Researcher: How does an antibody grip a site where a tryptophan and aliphatic side chains lie among charged groups and the polar backbone of a strand? The target is a DUF2513 domain-containing protein from Dialister invisus, and the binder is an Fv.

Target: MKRDLDLLRNMLLKIEKLNSANTQITKESFSDLNSDIDLIYYHLQLLNDAGFIESSDISWKLSSNMLVKRLTFSGCEYLDLVRNQGIWENTKSKLIKIGGSASISIIKEVAESVVREGLKTFT

Starting Fv: VH: EVQLVESGGGVVQPGGSLRLSCAVSGFTVSSDDMHWVRQAPGKGLDWVSLIEDDGGEKYYADSVKGRFTISRDSSKNSLYLQMNSLRTEDTALYYCAKMKMRTKDYQQELDNIWGQGTMVTVSS VL: DIQMTQSPSSLSASVGDRVTITCRASQSIRNKLNWYQQKPGKAPKLLIYVALLRASGVPSRFSGSGSGTDFTLTISSLQPEDFATYYCQQLYDYPYTFGPGTKVDIK

Structure prediction before any mutation:
Amino acid sequence: MKRDLDLLRNMLLKIEKLNSANTQITKESFSDLNSDIDLIYYHLQLLNDAGFIESSDISWKLSSNMLVKRLTFSGCEYLDLVRNQGIWENTKSKLIKIGGSASISIIKEVAESVVREGLKTFT
Amino acid sequence: EVQLVESGGGVVQPGGSLRLSCAVSGFTVSSDDMHWVRQAPGKGLDWVSLIEDDGGEKYYADSVKGRFTISRDSSKNSLYLQMNSLRTEDTALYYCAKMKMRTKDYQQELDNIWGQGTMVTVSS
Amino acid sequence: DIQMTQSPSSLSASVGDRVTITCRASQSIRNKLNWYQQKPGKAPKLLIYVALLRASGVPSRFSGSGSGTDFTLTISSLQPEDFATYYCQQLYDYPYTFGPGTKVDIK
Repeated sequence: MKRDLDLLRNMLLKIEKLNSANTQITKESFSDLNSDIDLIYYHLQLLNDAGFIESSDISWKLSSNMLVKRLTFSGCEYLDLVRNQGIWENTKSKLIKIGGSASISIIKEVAESVVREGLKTFT
Repeated sequence: EVQLVESGGGVVQPGGSLRLSCAVSGFTVSSDDMHWVRQAPGKGLDWVSLIEDDGGEKYYADSVKGRFTISRDSSKNSLYLQMNSLRTEDTALYYCAKMKMRTKDYQQELDNIWGQGTMVTVSS
Repeated sequence: DIQMTQSPSSLSASVGDRVTITCRASQSIRNKLNWYQQKPGKAPKLLIYVALLRASGVPSRFSGSGSGTDFTLTISSLQPEDFATYYCQQLYDYPYTFGPGTKVDIK
């Protein structure tokens, strides 16, 4: 399965929105973002591997699943960089120009650069 | 509405046989894991047997293996427990229960419903 | 067979108290643990599955924790309807054994 940066961002936005009283966030919580439940689970694994979420295994029989407990500090910081649609589209555009694929750390640096350029024009 | 109704309990002498039934409504008996669980008077819960939803694999507690047989009949939408060579320690209230992992309203849910139980008394 | 133990076997508590019940498996069962509530004359009711998740309709004052061999059911503020016997059950390997139960009584 290929990593989808838009899906990762939209999943983080949904975790932030759903993180309220009594919500138990599992792979099923993201069915509106993509109908492929295996792809959703793969992206939950990616968010966990990146350190953006704290999670626990809740697999049942042969069905893999996880409980998302919270966004981590790193997850919140990443989401803050990429939540603005204009910044995110500009970040993706710059990533395409340097070869398309990038690590999360490179995506962060590019997004930070996009923000800094926006601040210069403000002055 | 999901309902499970056990029947077939009674009084029987040691070495005797009984067949318990669990009439199922609101779902198809073969679509869910189906369990038998018993509870001796004043005692805790004791798992007896399972027939799985997929493939119909059957499992038994060691204390009943070779004596009890779990089965289901989709035409009658019913679960059964055939109990042979009954012993006094088999005296208990016998529950049937369903268990199914499902998705409802974008949430994972383990659906677990029990019947009211049917009493089996093994005494001489 | 995987042996399940529970502690305490019984307790007395007042409405509003925080109640903690523990369950221990004789070997690792990962997270394959359910908690049930049973009131006298009634069938058991599922509270918690996979050690962590509340079943549908279970109040948020009930929570589960633990993995491996040691598990906890917590009632954050005991209510009058919570006086019952609580059972854990492992679903890691057949037979799917239950704990002996913990009776929670009003003080």

Modeller: Every structure and binding outcome here is computed, not measured. Numbering runs sequentially along each chain. Initially, VH M99, M101 and L110 and VL V50 pack against target W60, while VH D33 and D53 form salt bridges with target K61.

Researcher: Does Y to P at VH position 106 make a weaker binder?

Modeller: Yes, it is predicted to be weaker. This CDR-H3 tyrosine rests against target S31, whereas the proline design has no reliable pose. Proline may restrict the loop's backbone unfavorably.

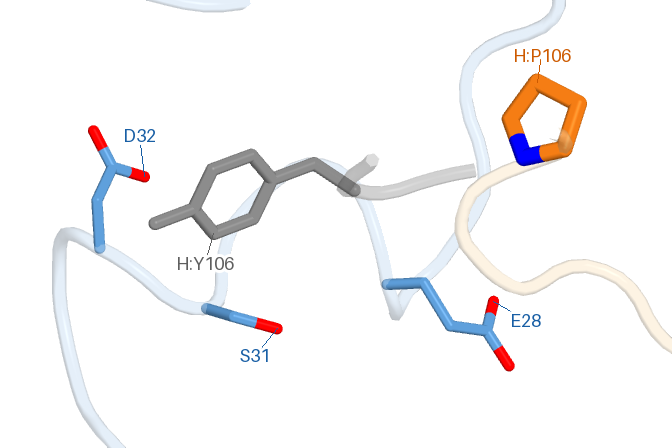
Y to P at VH position 106 is overlaid on the earlier pose, with the old side chain gray, the new one orange, and target E28, S31 and D32 blue. Here and below, any dashes link polar atoms that lie close in one sampled model; a bond that most other predictions lack is treated as absent in the text.

Researcher: Assume R to S at VL position 54. Is binding predicted to drop?

Modeller: Yes, it is predicted to drop. The CDR-L2 arginine hydrogen-bonds through its backbone to target Q24. Serine has the same backbone, so that contact doesn't explain why the design's placement becomes uncertain.

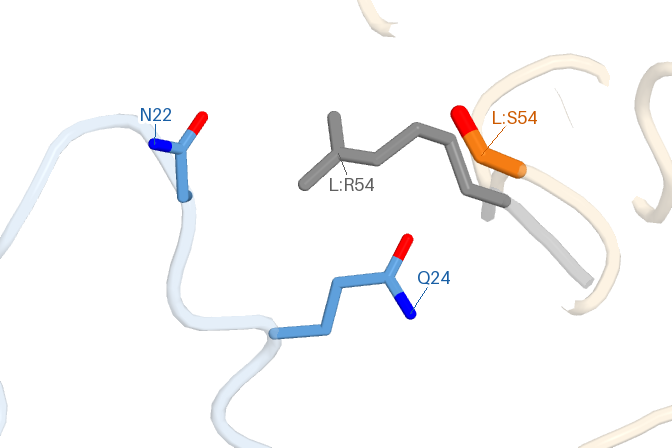
R to S at VL position 54 appears with target N22 and Q24.

Researcher: Y to D at VH position 106: good or bad for binding?

Modeller: Neither; predicted binding holds steady. Aspartate trades packing against target S31 for a hydrogen bond to it, apparently an even exchange. The starting Fv remains the current lead.

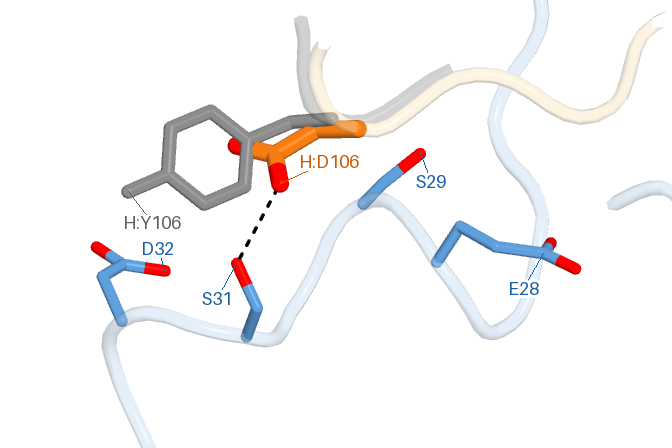
Y to D at VH position 106 appears with target E28, S29, S31 and D32.

Researcher: After N to T at VL position 31, does binding go down?

Modeller: No, modelled binding goes up, and this becomes the current lead. Either CDR-L1 residue hydrogen-bonds to the backbone of target D57, but VL L52 now also packs against target I58. Branched threonine may help seat VL against that strand.

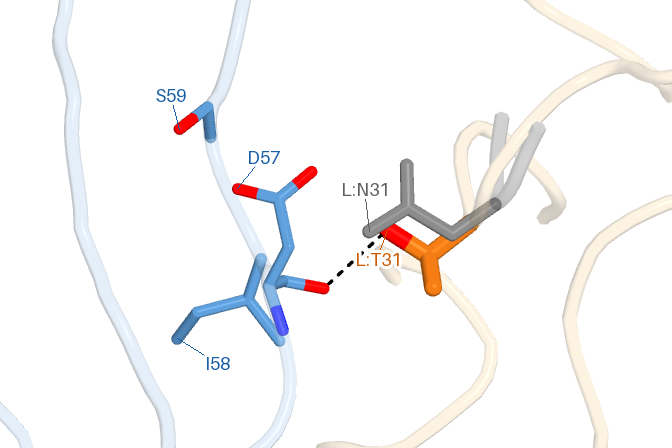
N to T at VL position 31 appears with target D57, I58 and S59.

Researcher: What do you expect from D to L at VH position 33, L to V at VH position 110 and L to T at VL position 53 together?

Modeller: I expect much weaker binding. The original residues supply, respectively, a salt bridge to target K61, packing on target W60, and packing on target Q24, I58 and L67. No dependable pose emerges, and the blame can't be divided.

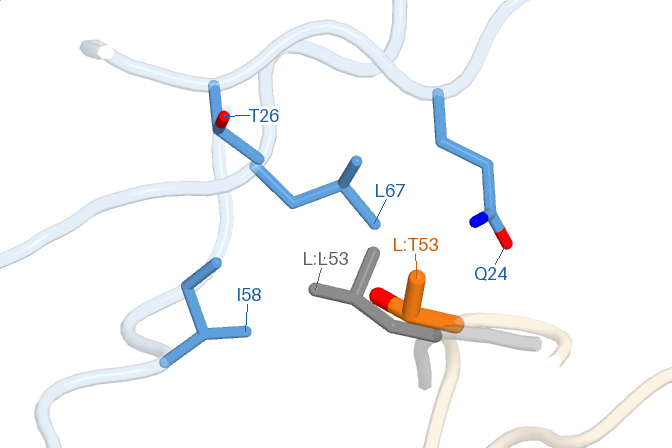
L to T at VL position 53 is overlaid on the earlier pose with target Q24, T26, I58 and L67.

Researcher: Does V to Y at VL position 50 weaken the binder?

Modeller: Yes, greatly, in the prediction. This CDR-L2 valine fits against target I58 and W60. Tyrosine yields no convincing arrangement, perhaps because its ring needs more room.

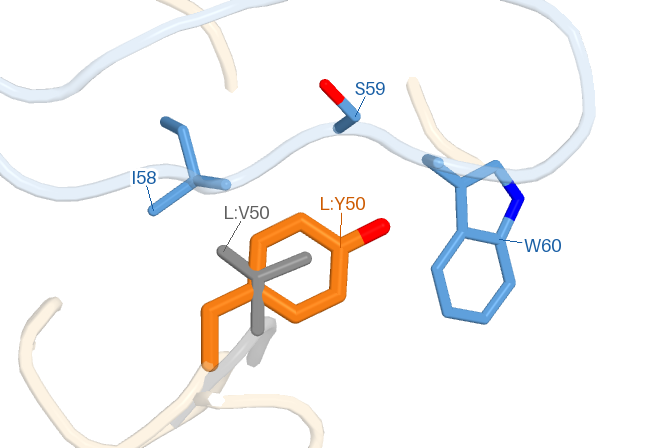
V to Y at VL position 50 appears with target I58, S59 and W60.

Researcher: Suppose T to I at VH position 103 joins V to P at VL position 50 and L to D at VL position 52. Does binding drop?

Modeller: It is predicted to drop sharply. In the current lead, VH T103 meets target E28, VL V50 meets target I58 and W60, and VL L52 meets target I58 and L67. The new pose is uncertain. Charge beside those hydrophobic residues may be costly, but no substitution is isolated.

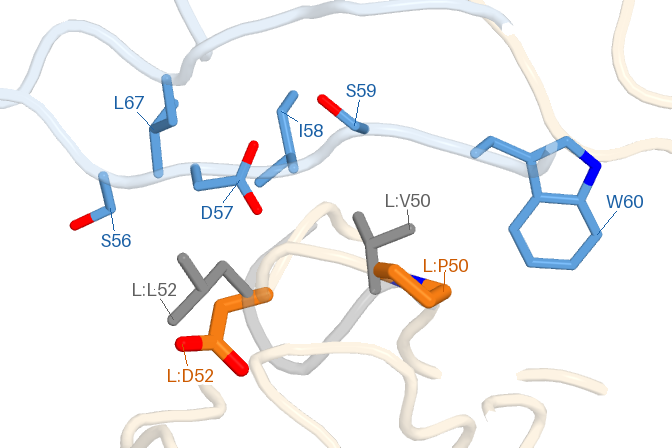
V to P at VL position 50 and L to D at VL position 52 are overlaid on the earlier pose with target I58, W60 and L67.

Researcher: Is Q to L at VH position 108 good or bad for binding?

Modeller: Good; predicted affinity rises, and the current lead takes it on. Both CDR-H3 residues pack against target E28. The gains lie elsewhere: VL L91 meets target W60, while VL K32 packs against target S59 and hydrogen-bonds to the backbone of target K61. Leucine may let the whole Fv settle more closely.

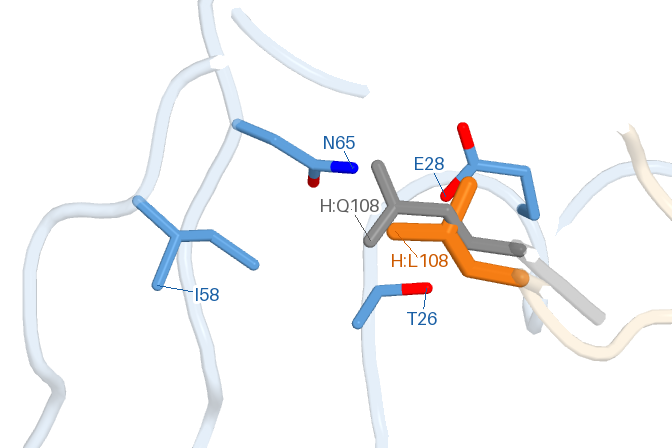
Q to L at VH position 108 appears with target T26, E28, I58 and N65.

Researcher: Does binding go down after L to K at VH position 108?

Modeller: Yes, computed binding falls steeply. Leucine's packing on target E28 gives way to an unresolved pose. Although lysine could pair with glutamate, partly burying its charge may cost more than the pairing returns.

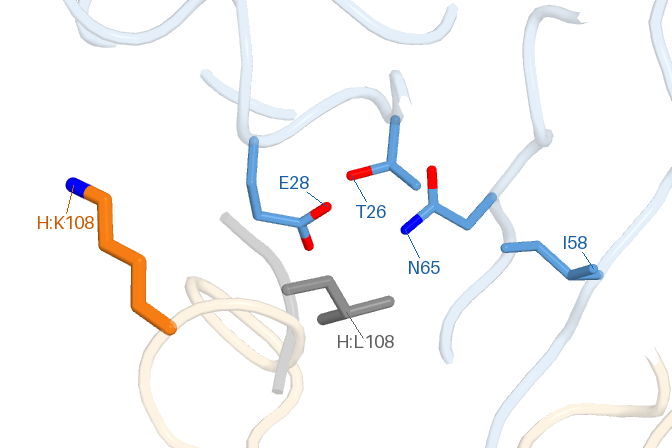
L to K at VH position 108 is overlaid on the earlier pose with target T26, E28, I58 and N65.

Researcher: What would R to T at VL position 54 do?

Modeller: Probably nothing, by the prediction, so arginine stays. Threonine keeps the backbone hydrogen bond to target Q24 and loses the bond arginine now makes to target N22, which seems dispensable.

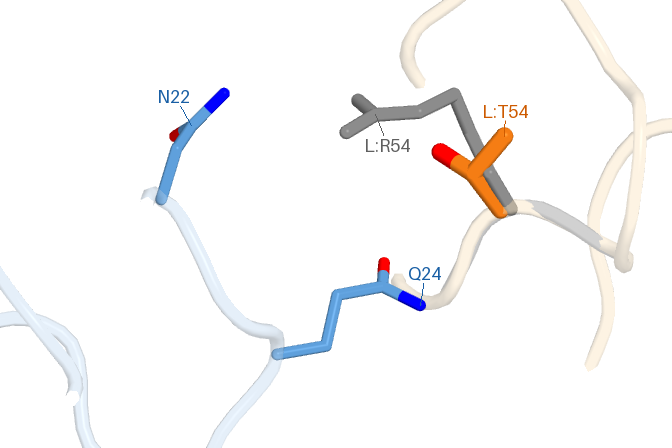
R to T at VL position 54 appears with target N22 and Q24.

Researcher: Is the binder weaker with Y to G at VH position 106, T to S at VL position 31 and L to F at VL position 91?

Modeller: Yes, it is modelled as far weaker. Glycine gives up tyrosine's packing on target S31 and D32, and VL K32 loses its hold on target S59 and K61. Serine bonds to the backbone of target D57, which threonine by now only grazes, and phenylalanine keeps the CDR-L3 contact with target W60. A looser CDR-H3 is one possible cause.

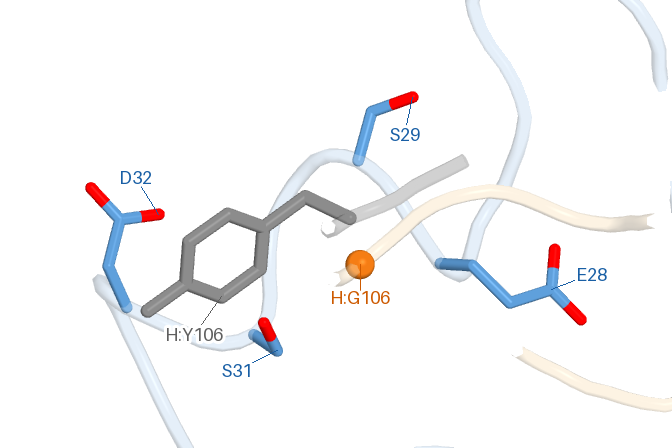
Y to G at VH position 106 appears with target E28, S29, S31 and D32.

Researcher: Assume L to Y at VH position 110. Is a drop predicted?

Modeller: Yes, a large drop is predicted. Tyrosine still touches target W60, but VH M99 no longer does, and VL K32 lets go of target S59 and K61. The larger ring may displace its neighbors.

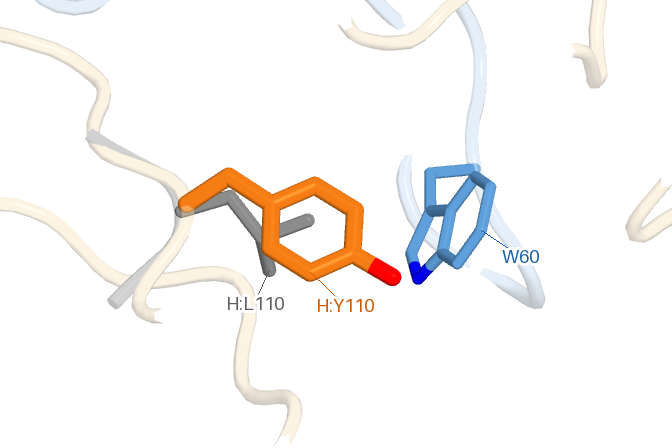
L to Y at VH position 110 appears with target W60.

Researcher: E to D at VH position 52, Y to L at VH position 106 and K to D at VL position 32: good or bad?

Modeller: Good; computed affinity rises, and all three enter the current lead. VH position 52, in CDR-H2, makes no lasting contact either way. Leucine keeps packing on target D32 but leaves target S31. VL D32 bonds to the backbone of target W60, replacing lysine's contacts with target S59 and K61. Nearby, VL R30 gains a hydrogen bond to the backbone of target K61, and VL T31 gains bonds to target S59. CDR-L1 may match the strand better, though no single substitution can take the credit.

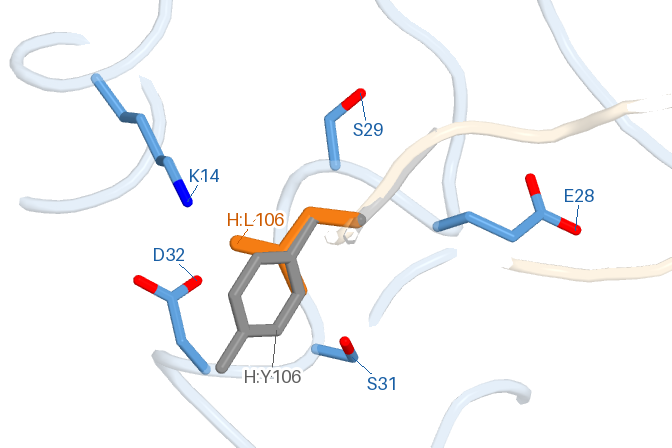
Y to L at VH position 106 appears with target K14, E28, S31 and D32.

Researcher: After L to V at VH position 110 alone, does binding go down?

Modeller: Yes, predicted binding goes far down. Both this position and VH M99 lose their packing on target W60, suggesting valine is too short. VL T31 also loses a backbone bond to target S59, and VH L106 shifts from target D32 to S31 and S35. A new bond from VH T103 to target E28 apparently can't compensate.

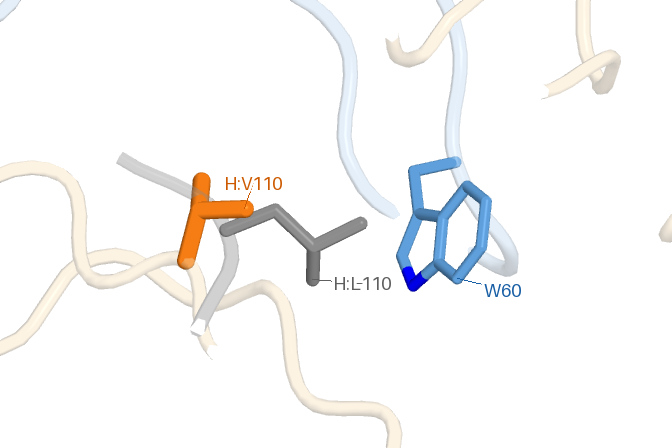
L to V at VH position 110 appears with target W60.

Researcher: What do you expect from L to A at VH position 106, Q to T at VH position 107 and R to Y at VL position 54?

Modeller: I expect weaker binding. Alanine loses leucine's packing on target D32, and threonine loses glutamine's faint contact with target T23 and E28. Tyrosine keeps the backbone bond to target Q24 and adds packing there, but the CDR-H3 losses may outweigh it.

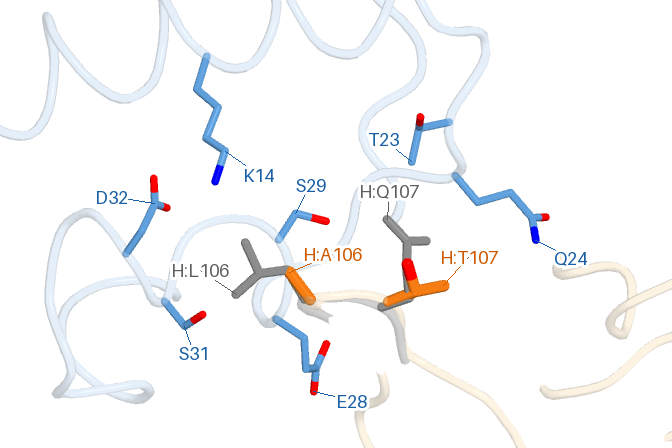
L to A at VH position 106 and Q to T at VH position 107 appear with target T23, E28, S31 and D32.

Researcher: Does D to Q at VL position 32 make a weaker binder?

Modeller: Not weaker, just equivalent in the prediction, so aspartate stays. Glutamine packs against target S59 and W60 and bonds to the target backbone at K61 instead of W60. VH D53 regains its salt bridge to target K61, while VL R30 and T31 lose bonds to target K61 and S59, respectively. These changes seem to cancel.

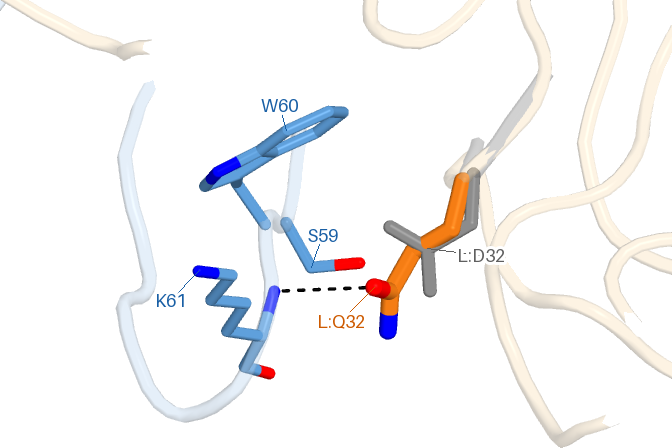
D to Q at VL position 32 appears with target S59, W60 and K61.

Researcher: Suppose L to I at VH position 108. Does binding drop?

Modeller: Yes, it is predicted to drop heavily. Leucine lies against target E28, whereas the isoleucine design can't be placed reliably. Branching nearer the backbone may spoil the fit.

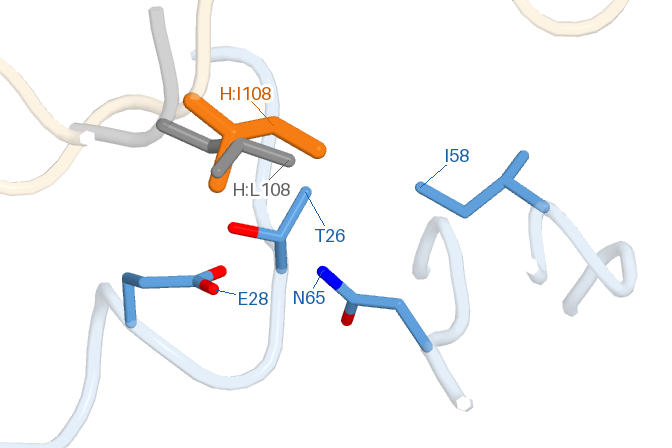
L to I at VH position 108 appears with target T26, E28, I58 and N65.

Researcher: Which design is best overall?

Modeller: The current lead, carrying VH D52, L106 and L108 with VL T31 and D32. It is predicted to bind far better than the start, with moderate confidence in its interface.

Its sequence is: VH: EVQLVESGGGVVQPGGSLRLSCAVSGFTVSSDDMHWVRQAPGKGLDWVSLIDDDGGEKYYADSVKGRFTISRDSSKNSLYLQMNSLRTEDTALYYCAKMKMRTKDLQLELDNIWGQGTMVTVSS VL: DIQMTQSPSSLSASVGDRVTITCRASQSIRTDLNWYQQKPGKAPKLLIYVALLRASGVPSRFSGSGSGTDFTLTISSLQPEDFATYYCQQLYDYPYTFGPGTKVDIK

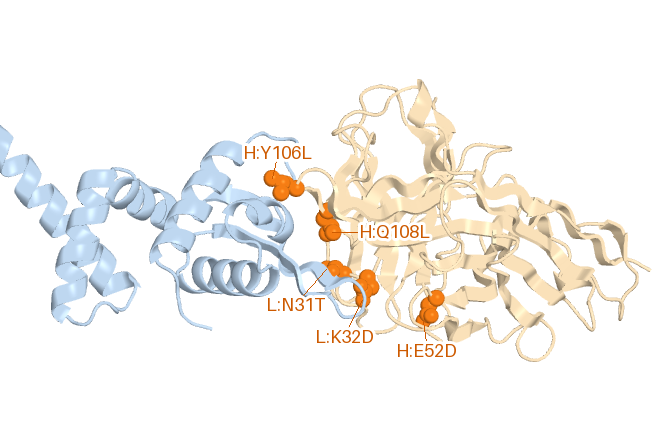
The final complex shows the target in pale blue and the binder in pale orange, with side chains that differ from the start as orange spheres.

Researcher: What does this target want from a binder?

Modeller: The predictions favor closely fitted hydrophobic side chains around target W60, from VH M99, M101 and L110 and VL V50 and L91, with VL L52 and L53 covering target I58 and L67. They favor polar CDR-L1 residues along the target strand from S59 to K61, with threonine at VL position 31 and aspartate or glutamine at 32. The best design also retains the salt bridge from VH D33 to target K61.

Shape appears to matter as much as hydrophobicity, with leucine preferred at VH positions 108 and 110. The predictions argue against lysine or isoleucine at VH 108, valine or tyrosine at VH 110, proline at VH 106, tyrosine at VL 50 and serine at VL 54.